Side-chain changes in a minibinder against a YokE-like PH domain

The site on this YokE-like PH domain-containing protein from Flavobacteriaceae posed a mixed chemical problem: a binder had to cover aromatic and aliphatic side chains while accommodating the charged groups among them. The starting design was a 69-residue minibinder with two helices. All structures and binding outcomes here came from prediction, and none was measured.

Target sequence: MEHIFEAFQNSFQPDEKAIFIANVKDEKNEEGDLMLTNKRMVFYPAKPKEIYDVLFINIDLIDTVTRTEKGLIVSSGDKKGTYEIEHLKEDFIQKLKGLNANIQLS

Starting binder sequence: NSSSSSSSSSAARFDKKLEIAFLIDNVFDDLLIIAKKIKKSGFKEEGDKLYKRLTEEQDKLYRLVDDAQ

Modelled complex:
């Protein structure tokens, strides 16, 4: 059972469900779980020290997704998440575009 | 490190803080989407100001939750 799913399932909105969960590394090379629901993206680091270590980005507020060599960057206003997610990268992007077709890919 | 020591009481408190942060995210996301709609409706300056204020207030709330006992 994915730790991030158990941490947040009781706080989901009524129609919210998890679509994608993967273990990833962030830009600081720290491991964590990246979860996509039908409402938002959540990054939950393996060893969080404070709430600011957890990132929430609403799918309807995502501006761009940028492909990188090892993964992707998701940008929403001033929020940005950078993740290594090599072989699951295109599956994640396809799921995001399915939820919000207005996301700019680069 | 700035985190509190690991204990079952500490872990339960952090989990509760996370639940509150998630709920704050729910509310502010709706407000931020409205601010974007205001910008698209021809009120760009006021929508930009609202968006910025909402993100600043959301950040303040996260800090208060993070600092709570």
């Amino acid at each position: 059972m994915e730790h991030i799913f158990e941490a947040f399932q009781n706080s989901f909105q009524p129609d919210e469900k998890a679509i994608f969960i993967a273990n990833v590394k962030d830009e600081k090379n720290e491991e964590g779980d990246l979860m996509l629901t039908n409402k938002r993206m959540v990054f939950y680091p393996a060893k969080p020290k404070e709430i600011y270590d957890v990132l929430f980005i609403n799918i309807d507020l995502i501006d761009t997704v940028t492909r990188t060599e090892k993964g992707l960057i998701v940008s929403s206003g001033d929020k940005k998440g950078t993740y290594e997610i090599e072989h699951l990268k295109e599956d994640f992007i396809q799921k995001l575009k399915g939820l919000n077709a207005n996301i700019q890919l680069s | 490190n700035s985190s509190s020591s690991s204990s079952s009481s500490s872990a339960a408190r952090f989990d509760k803080k996370l639940e509150i942060a998630f709920l704050i995210d729910n509310v502010f996301d709706d407000l931020l989407i409205i601010a974007k709609k205001i910008k698209k409706s021809g009120f760009k300056e006021e929508g930009d100001k609202l968006y910025k204020r909402l993100t600043e207030e959301q950040d303040k709330l996260y800090r208060l939750v993070d600092d709570a006992q």

Target residues are marked as such, and all others belong to the binder. In helix 1, Phe14, Leu18 and Phe22 covered a patch including target Phe8, Ile51, Val54 and Phe56, while Leu32 and Ile33 met target Leu61. Helix 2 lay against target Glu50, Ile51 and Tyr52. Each mutant was made from, and compared with, the best design so far, called the baseline.

In the presence of Asn1 to Gly, Leu23 to Ile and Asp59 to Phe, predicted binding appeared essentially unaffected. The first two positions had no stable target contact. In helix 2, Phe59 still touched target Tyr52 but lacked the aspartate's hydrogen bonds, suggesting that these were dispensable. The changes were not kept.

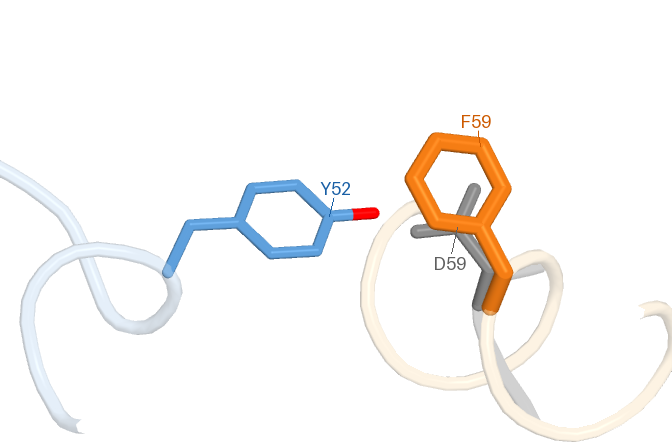
Asp59 to Phe beside target Tyr52, with the old side chain gray, the new one orange and the target blue. Only one of the repeated predictions is pictured each time, with dashes for its possible hydrogen bonds; only those that persist from model to model count as bonds in the text.

The mutant combining Leu23 to Pro, Asn26 to Tyr and Gln58 to Gly was predicted to bind far less strongly and was dropped. It could not be placed reliably, so its contacts were unknown. Proline and glycine may have destabilized their helices, and the change at position 26 removed an amide that had hydrogen-bonded to target Arg40.

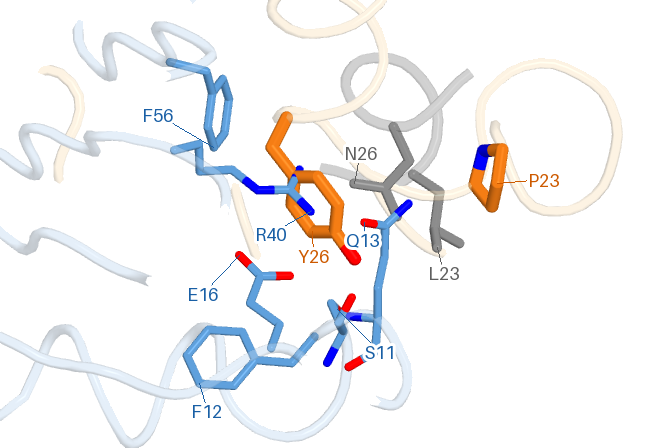
Asn26 to Tyr and Leu23 to Pro, overlaid on the earlier pose near target Gln13, Arg40 and Phe56.

Ser3 to Gln rendered the binder neither clearly more nor less potent in modelled binding and was not retained. Neither side chain engaged the target, and a new hydrogen bond from Arg63 to target Tyr52 brought no evident benefit.

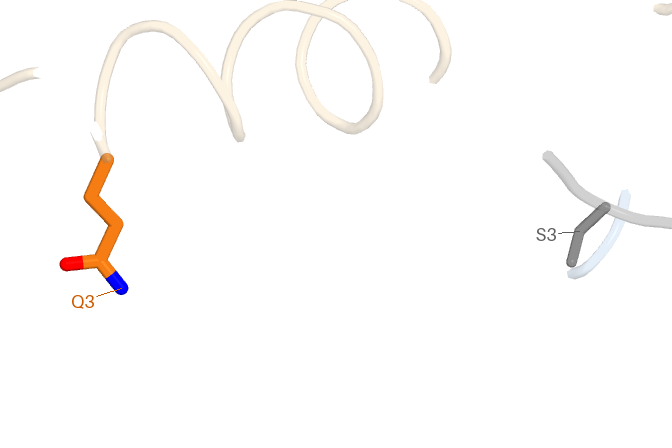
Ser3 to Gln, with the old binder overlaid on the new pose and no target residue nearby.

The binder bearing Ile33 to Thr was expected to engage the target less tightly than the baseline and was discarded. Isoleucine had rested against target Asp60 and Leu61, whereas the smaller, more polar threonine only grazed that leucine. Lost hydrophobic contact was the likely cause.

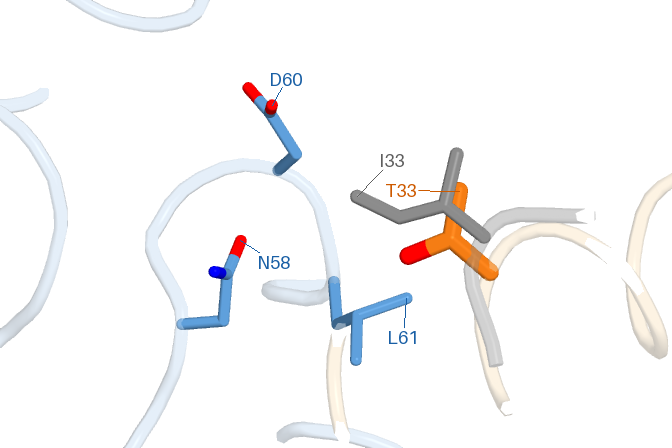
Ile33 to Thr beside target Asn58, Asp60 and Leu61.

The Gln58 to Arg mutant, set against the baseline, was a stronger predicted binder and replaced it. In helix 2, glutamine had merely brushed target Lys79. Arginine formed a salt bridge with target Asp78, which Thr55 now also touched. These gains apparently outweighed the nearby positive charge of target Lys79, the loss of Asp25's salt bridge to target Arg40, and reduced contact between Asp59 and target Tyr52.

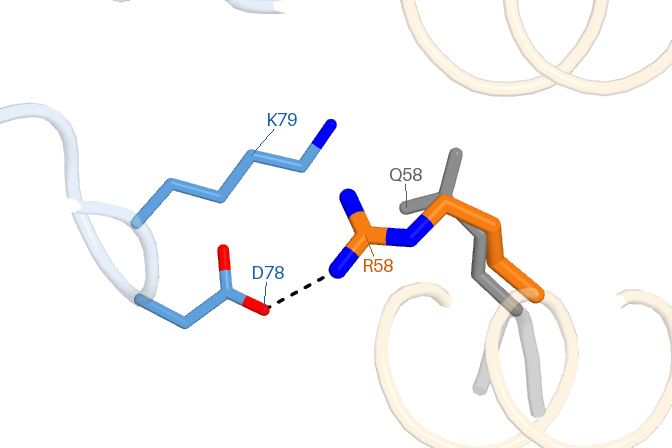
Gln58 to Arg beside target Asp78 and Lys79.

With Ser5 to Leu in place, the target was predicted to be engaged about as well as by the baseline, which stood. Position 5 lay outside the interface with either side chain.

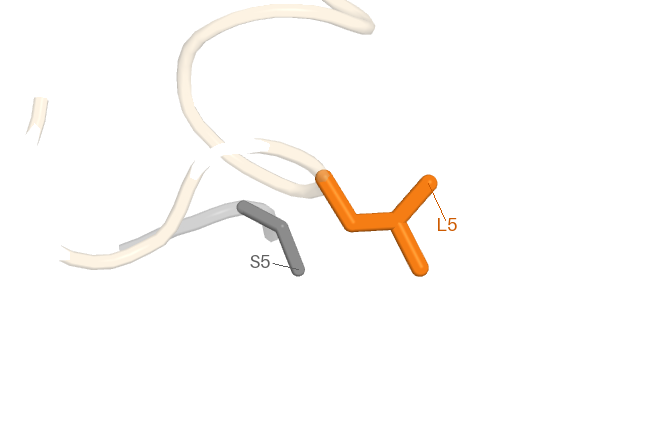
Ser5 to Leu, with no target residue nearby.

In the presence of Lys17 to Arg, Tyr51 to Ser and Asp59 to Glu, computed binding appeared greatly diminished, and the set was rejected. Position 17 stayed in marginal contact with target Ile51. In helix 2, Ser51 lost the tyrosine's light contacts with target Leu61 and the target loop from Ser76 to Asp78, while Glu59 lost a backbone hydrogen bond to target Tyr52. Either loss could have contributed.

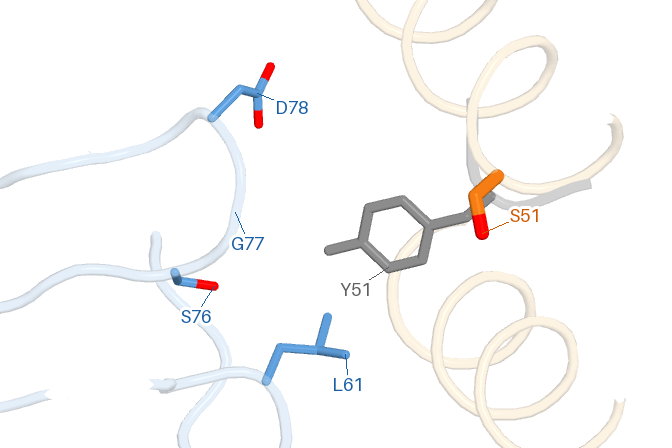
Tyr51 to Ser beside target Leu61, Ser76, Gly77 and Asp78.

The Asp66 to Gln mutant was predicted to bind more strongly and became the baseline. Near the end of helix 2, aspartate had placed a negative charge beside target Glu50. Glutamine kept the hydrogen bond to the backbone of target Ile51 and added contact with target Tyr52. The neutral amide probably relieved repulsion while preserving the polar interaction.

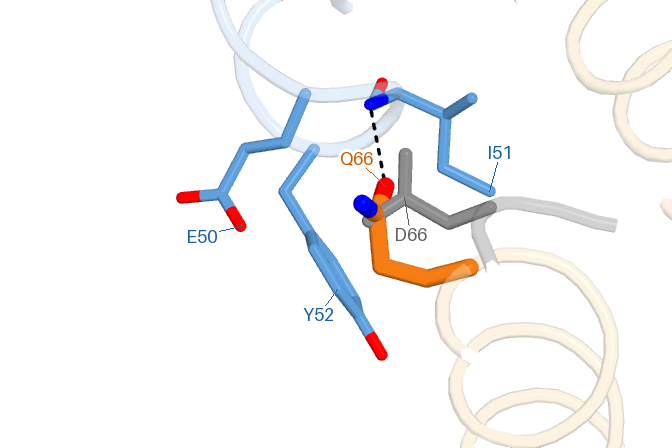
Asp66 to Gln beside target Glu50, Ile51 and Tyr52.

Together, Phe22 to Tyr, Asn26 to Lys and Gln66 to Tyr rendered the binder far less potent in predicted binding and were abandoned. Tyr22 gained a hydrogen bond to target Arg40, but Lys26 lost its own and brought positive charge to that region. Tyr66 gave up both the contact with target Glu50 and the bond to the backbone of target Ile51. Losing these amides plausibly cost more than the hydroxyl returned.

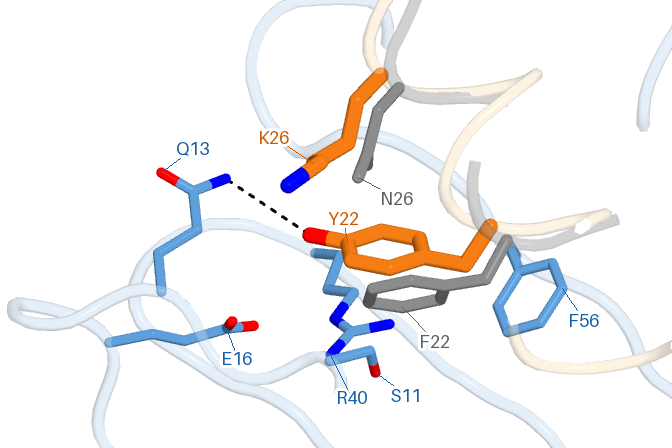
Phe22 to Tyr and Asn26 to Lys beside target Ser11, Gln13, Arg40 and Phe56.

The binder bearing Ser4 to Asp was modelled as engaging the target about as tightly as the baseline and was set aside. Neither residue, early in helix 1, had a lasting target partner.

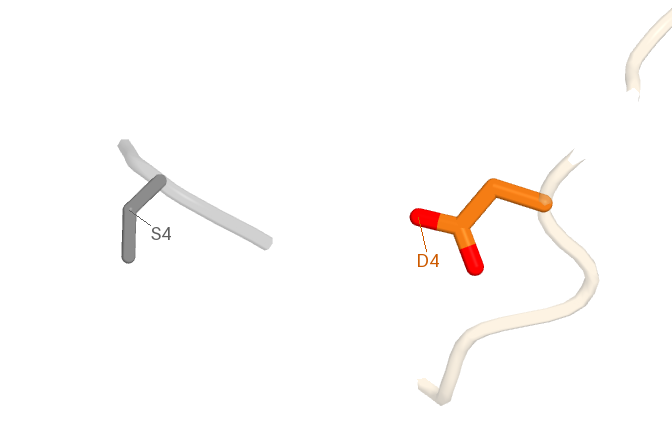
Ser4 to Asp, with the old binder overlaid on the new pose and no target residue nearby.

The mutant with Phe14 to Met, Asp29 to Gln and Arg63 to Leu, set against the baseline, was a much weaker predicted binder and was dropped. Met14 touched target Lys49 in place of target Pro48. Gln29 hydrogen-bonded to target Asn58 but left target Leu61, and Leu63 added contact with target Tyr52. Removing the aromatic ring at position 14 may have mattered, but that change was not isolated.

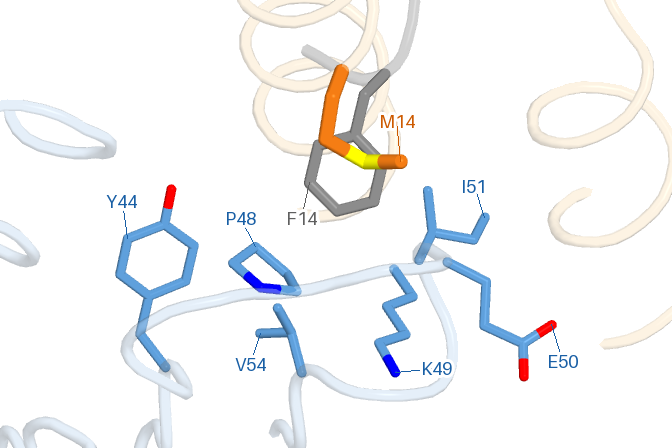
Phe14 to Met beside target Pro48, Lys49, Glu50 and Ile51.

With Arg63 to Lys in place, computed engagement roughly matched that of the baseline, which was retained. The hydrogen bond to target Tyr52 persisted, as suited a bond made through the binder's backbone.

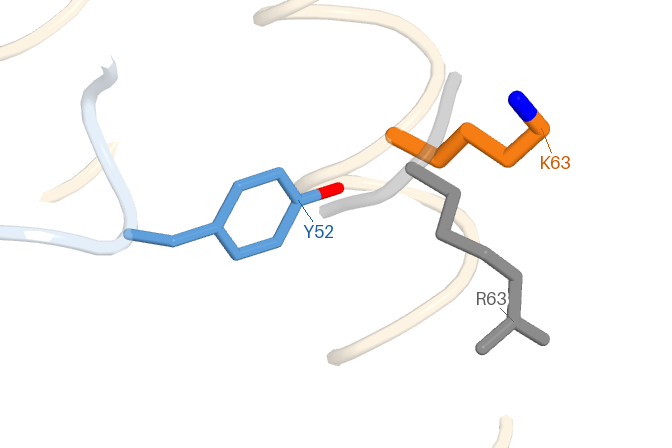
Arg63 to Lys beside target Tyr52.

In the presence of Arg58 to Lys, predicted binding appeared diminished, so arginine stayed. Lysine remained near target Lys79 but made no salt bridge to target Asp78, and Thr55 lost contact with that aspartate. Positive charge alone seemed insufficient without arginine's longer reach and broad guanidinium group.

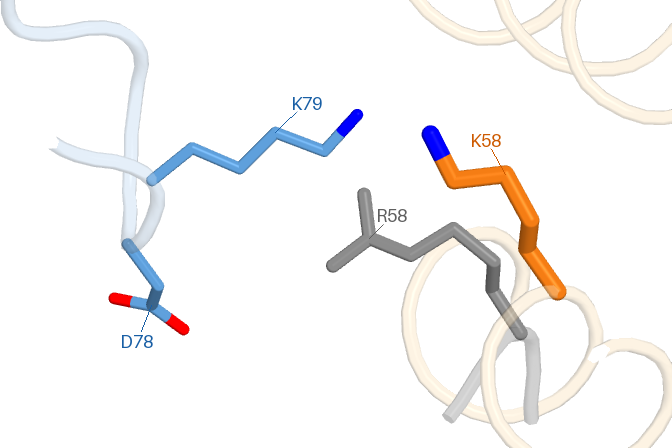
Arg58 to Lys beside target Asp78 and Lys79.

The mutant combining Ser5 to Leu, Asp29 to Ser and Arg63 to Lys was expected to bind more strongly, and all three changes were carried forward. In helix 1, Ser29 still touched target Asn58 but no longer target Leu61. Elsewhere, Asp25 regained its salt bridge to target Arg40, Lys36 bonded to the backbone of target Asp60, and Tyr51 settled against target Gly77. The changes at positions 5 and 63 had each been neutral alone, making Ser29 the likeliest cause, perhaps because a small, uncharged residue let its neighbors seat better.

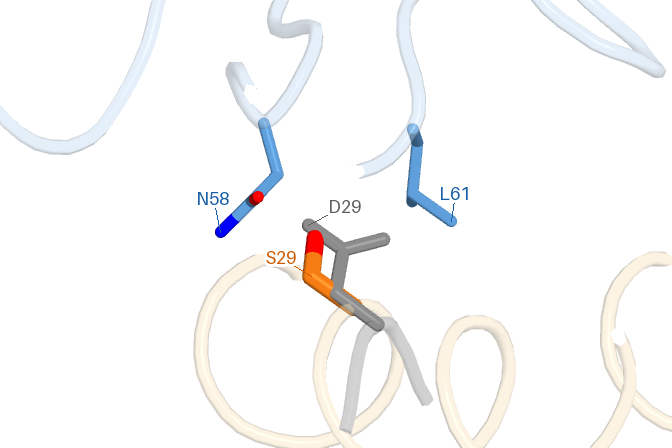
Asp29 to Ser beside target Asn58 and Leu61.

Ile20 to Thr left the binder about equally potent in modelled binding and was not adopted. Although within helix 1, neither side chain made persistent contact with the target.

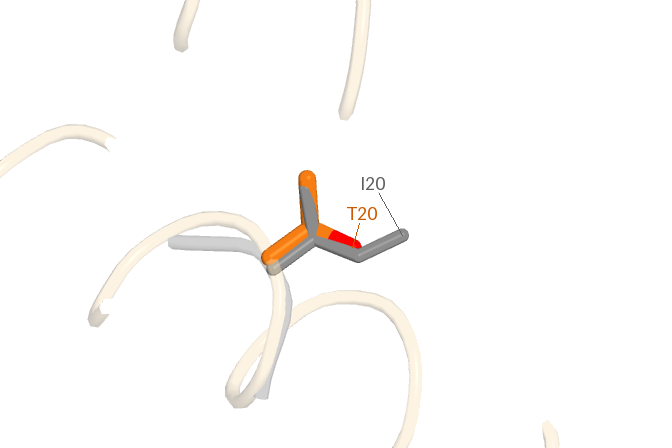
Ile20 to Thr, with no target residue nearby.

The binder bearing Ser3 to Arg was predicted to engage the target about as tightly as the baseline and was not kept. Like glutamine earlier, arginine found no steady partner here.

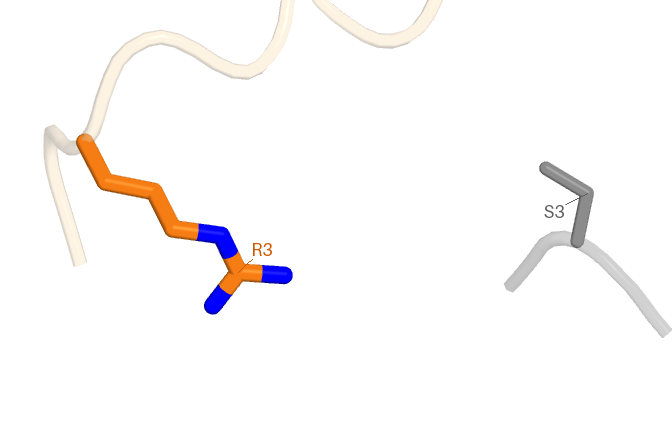
Ser3 to Arg, with the old binder overlaid on the new pose and no target residue nearby.

The mutant with Lys36 to Arg, Asp59 to Leu and Gln66 to Arg, set against the baseline, was a far weaker computed binder and was rejected. Arg36 preserved the salt bridge to target Asp63, but its hydrogen bond moved from the backbone of target Asp60 to that of target Leu61. Leu59 and Arg66 both leaned on target Tyr52. Position 66 lost its hold on target Glu50 and Ile51, as did Tyr51 on target Gly77 and Asp78, and either loss might have driven the decline.

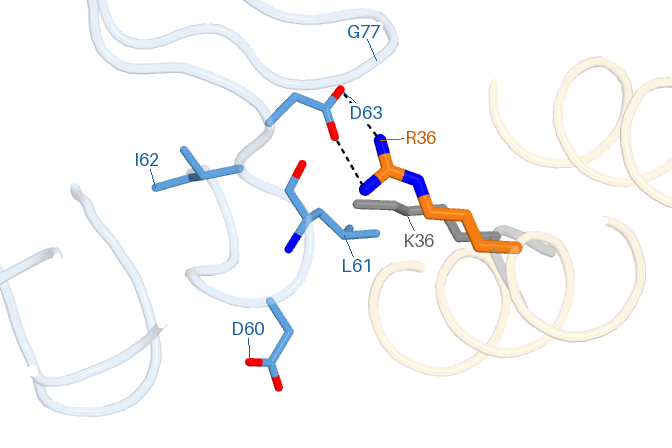
Lys36 to Arg beside target Asp60, Leu61 and Asp63.

With Phe22 to Ile, Ser41 to Ala and Tyr62 to Leu in place, the target was predicted to be engaged better, and this mutant became the baseline. Ile22 still met target Phe8, Ser11 and Phe56 but no longer target Phe12 or Arg40, and Leu18 shifted onto target Phe56. Leu62 contacted target Ile51 where the tyrosine had contacted target Tyr52, while position 41 stayed off the interface. The smaller aliphatic side chains may have fitted more closely, though their contributions could not be separated.

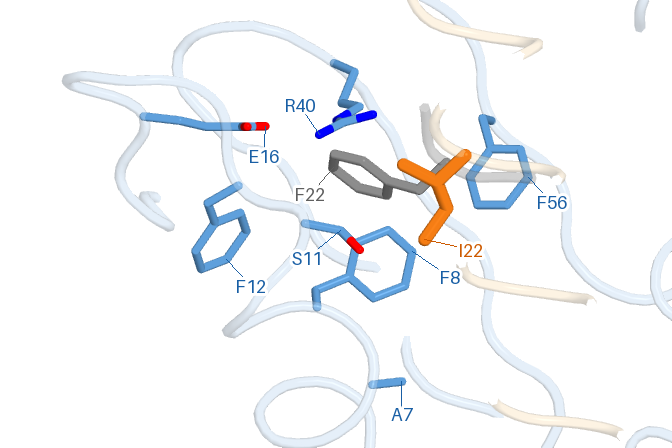
Phe22 to Ile beside target Phe8, Ser11, Phe12, Arg40 and Phe56.

In the presence of Ala21 to Gly, Ile22 to Gln and Leu32 to Tyr, predicted binding appeared sharply diminished, and the changes were discarded. Gly21 lost contact with target Ile51, while Tyr32 remained on target Leu61. Gln22 hydrogen-bonded to target Ser11 and Arg40 but left target Phe8, and Asn26 and Tyr51 lost their hydrogen bonds. The new polar contacts apparently did not repay these losses, and glycine may also have loosened the helix.

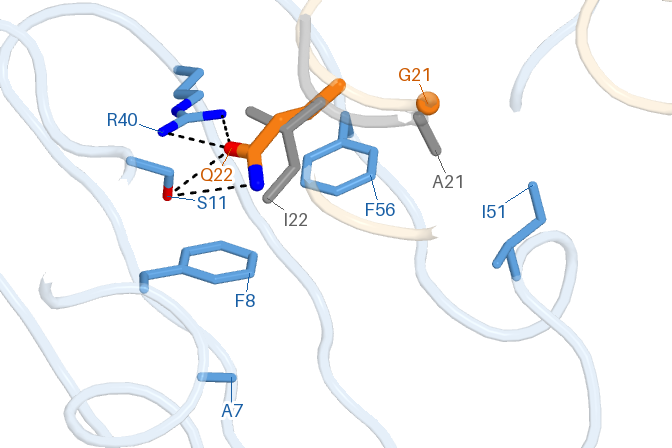
Ile22 to Gln and Ala21 to Gly beside target Phe8, Ser11, Arg40, Ile51 and Phe56.

The best design overall carried Ser5 to Leu, Phe22 to Ile, Asp29 to Ser, Ser41 to Ala, Gln58 to Arg, Tyr62 to Leu, Arg63 to Lys and Asp66 to Gln. It was predicted to bind far better than the starting design, through a confidently modelled interface.

Final binder sequence: NSSSLSSSSSAARFDKKLEIAILIDNVFSDLLIIAKKIKKAGFKEEGDKLYKRLTEERDKLLKLVQDAQ

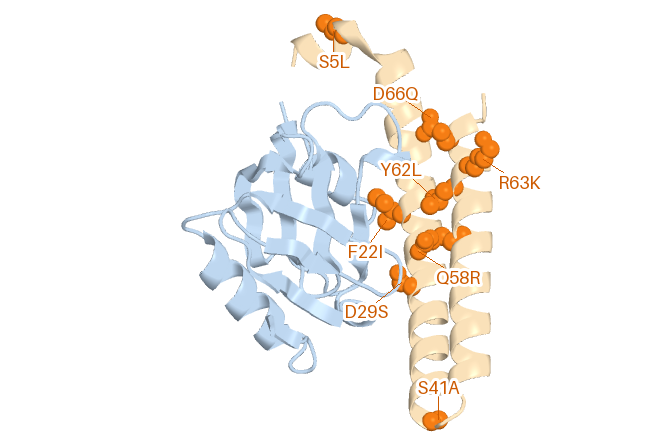
The final complex, with the target pale blue, the binder pale orange and side chains differing from the start as orange spheres.

Overall, the predictions favored a nonpolar core: Phe14, Ala21, Leu62 and Val65 around target Ile51, Leu18 and Ile22 on target Phe56, and Leu32 and Ile33 on target Leu61. Around it they favored arginine at position 58 to pair with target Asp78, a neutral amide at position 66 to bond to the backbone of target Ile51, and probably a small, uncharged residue at position 29. Asn26, Lys36 and Tyr51 supplied further polar links to target Arg40, Asp63 and Asp78, respectively, while changes near the amino terminus alone made little difference.

The predictions disfavored a smaller polar residue at position 33, lysine at 58 and an acid at 66. On the less certain evidence of combined changes, they also argued against proline or glycine within the helices, polar groups at position 22, removing the rings at 14 and 51, and replacing the amides at 26 and 66 with bulky or positive side chains.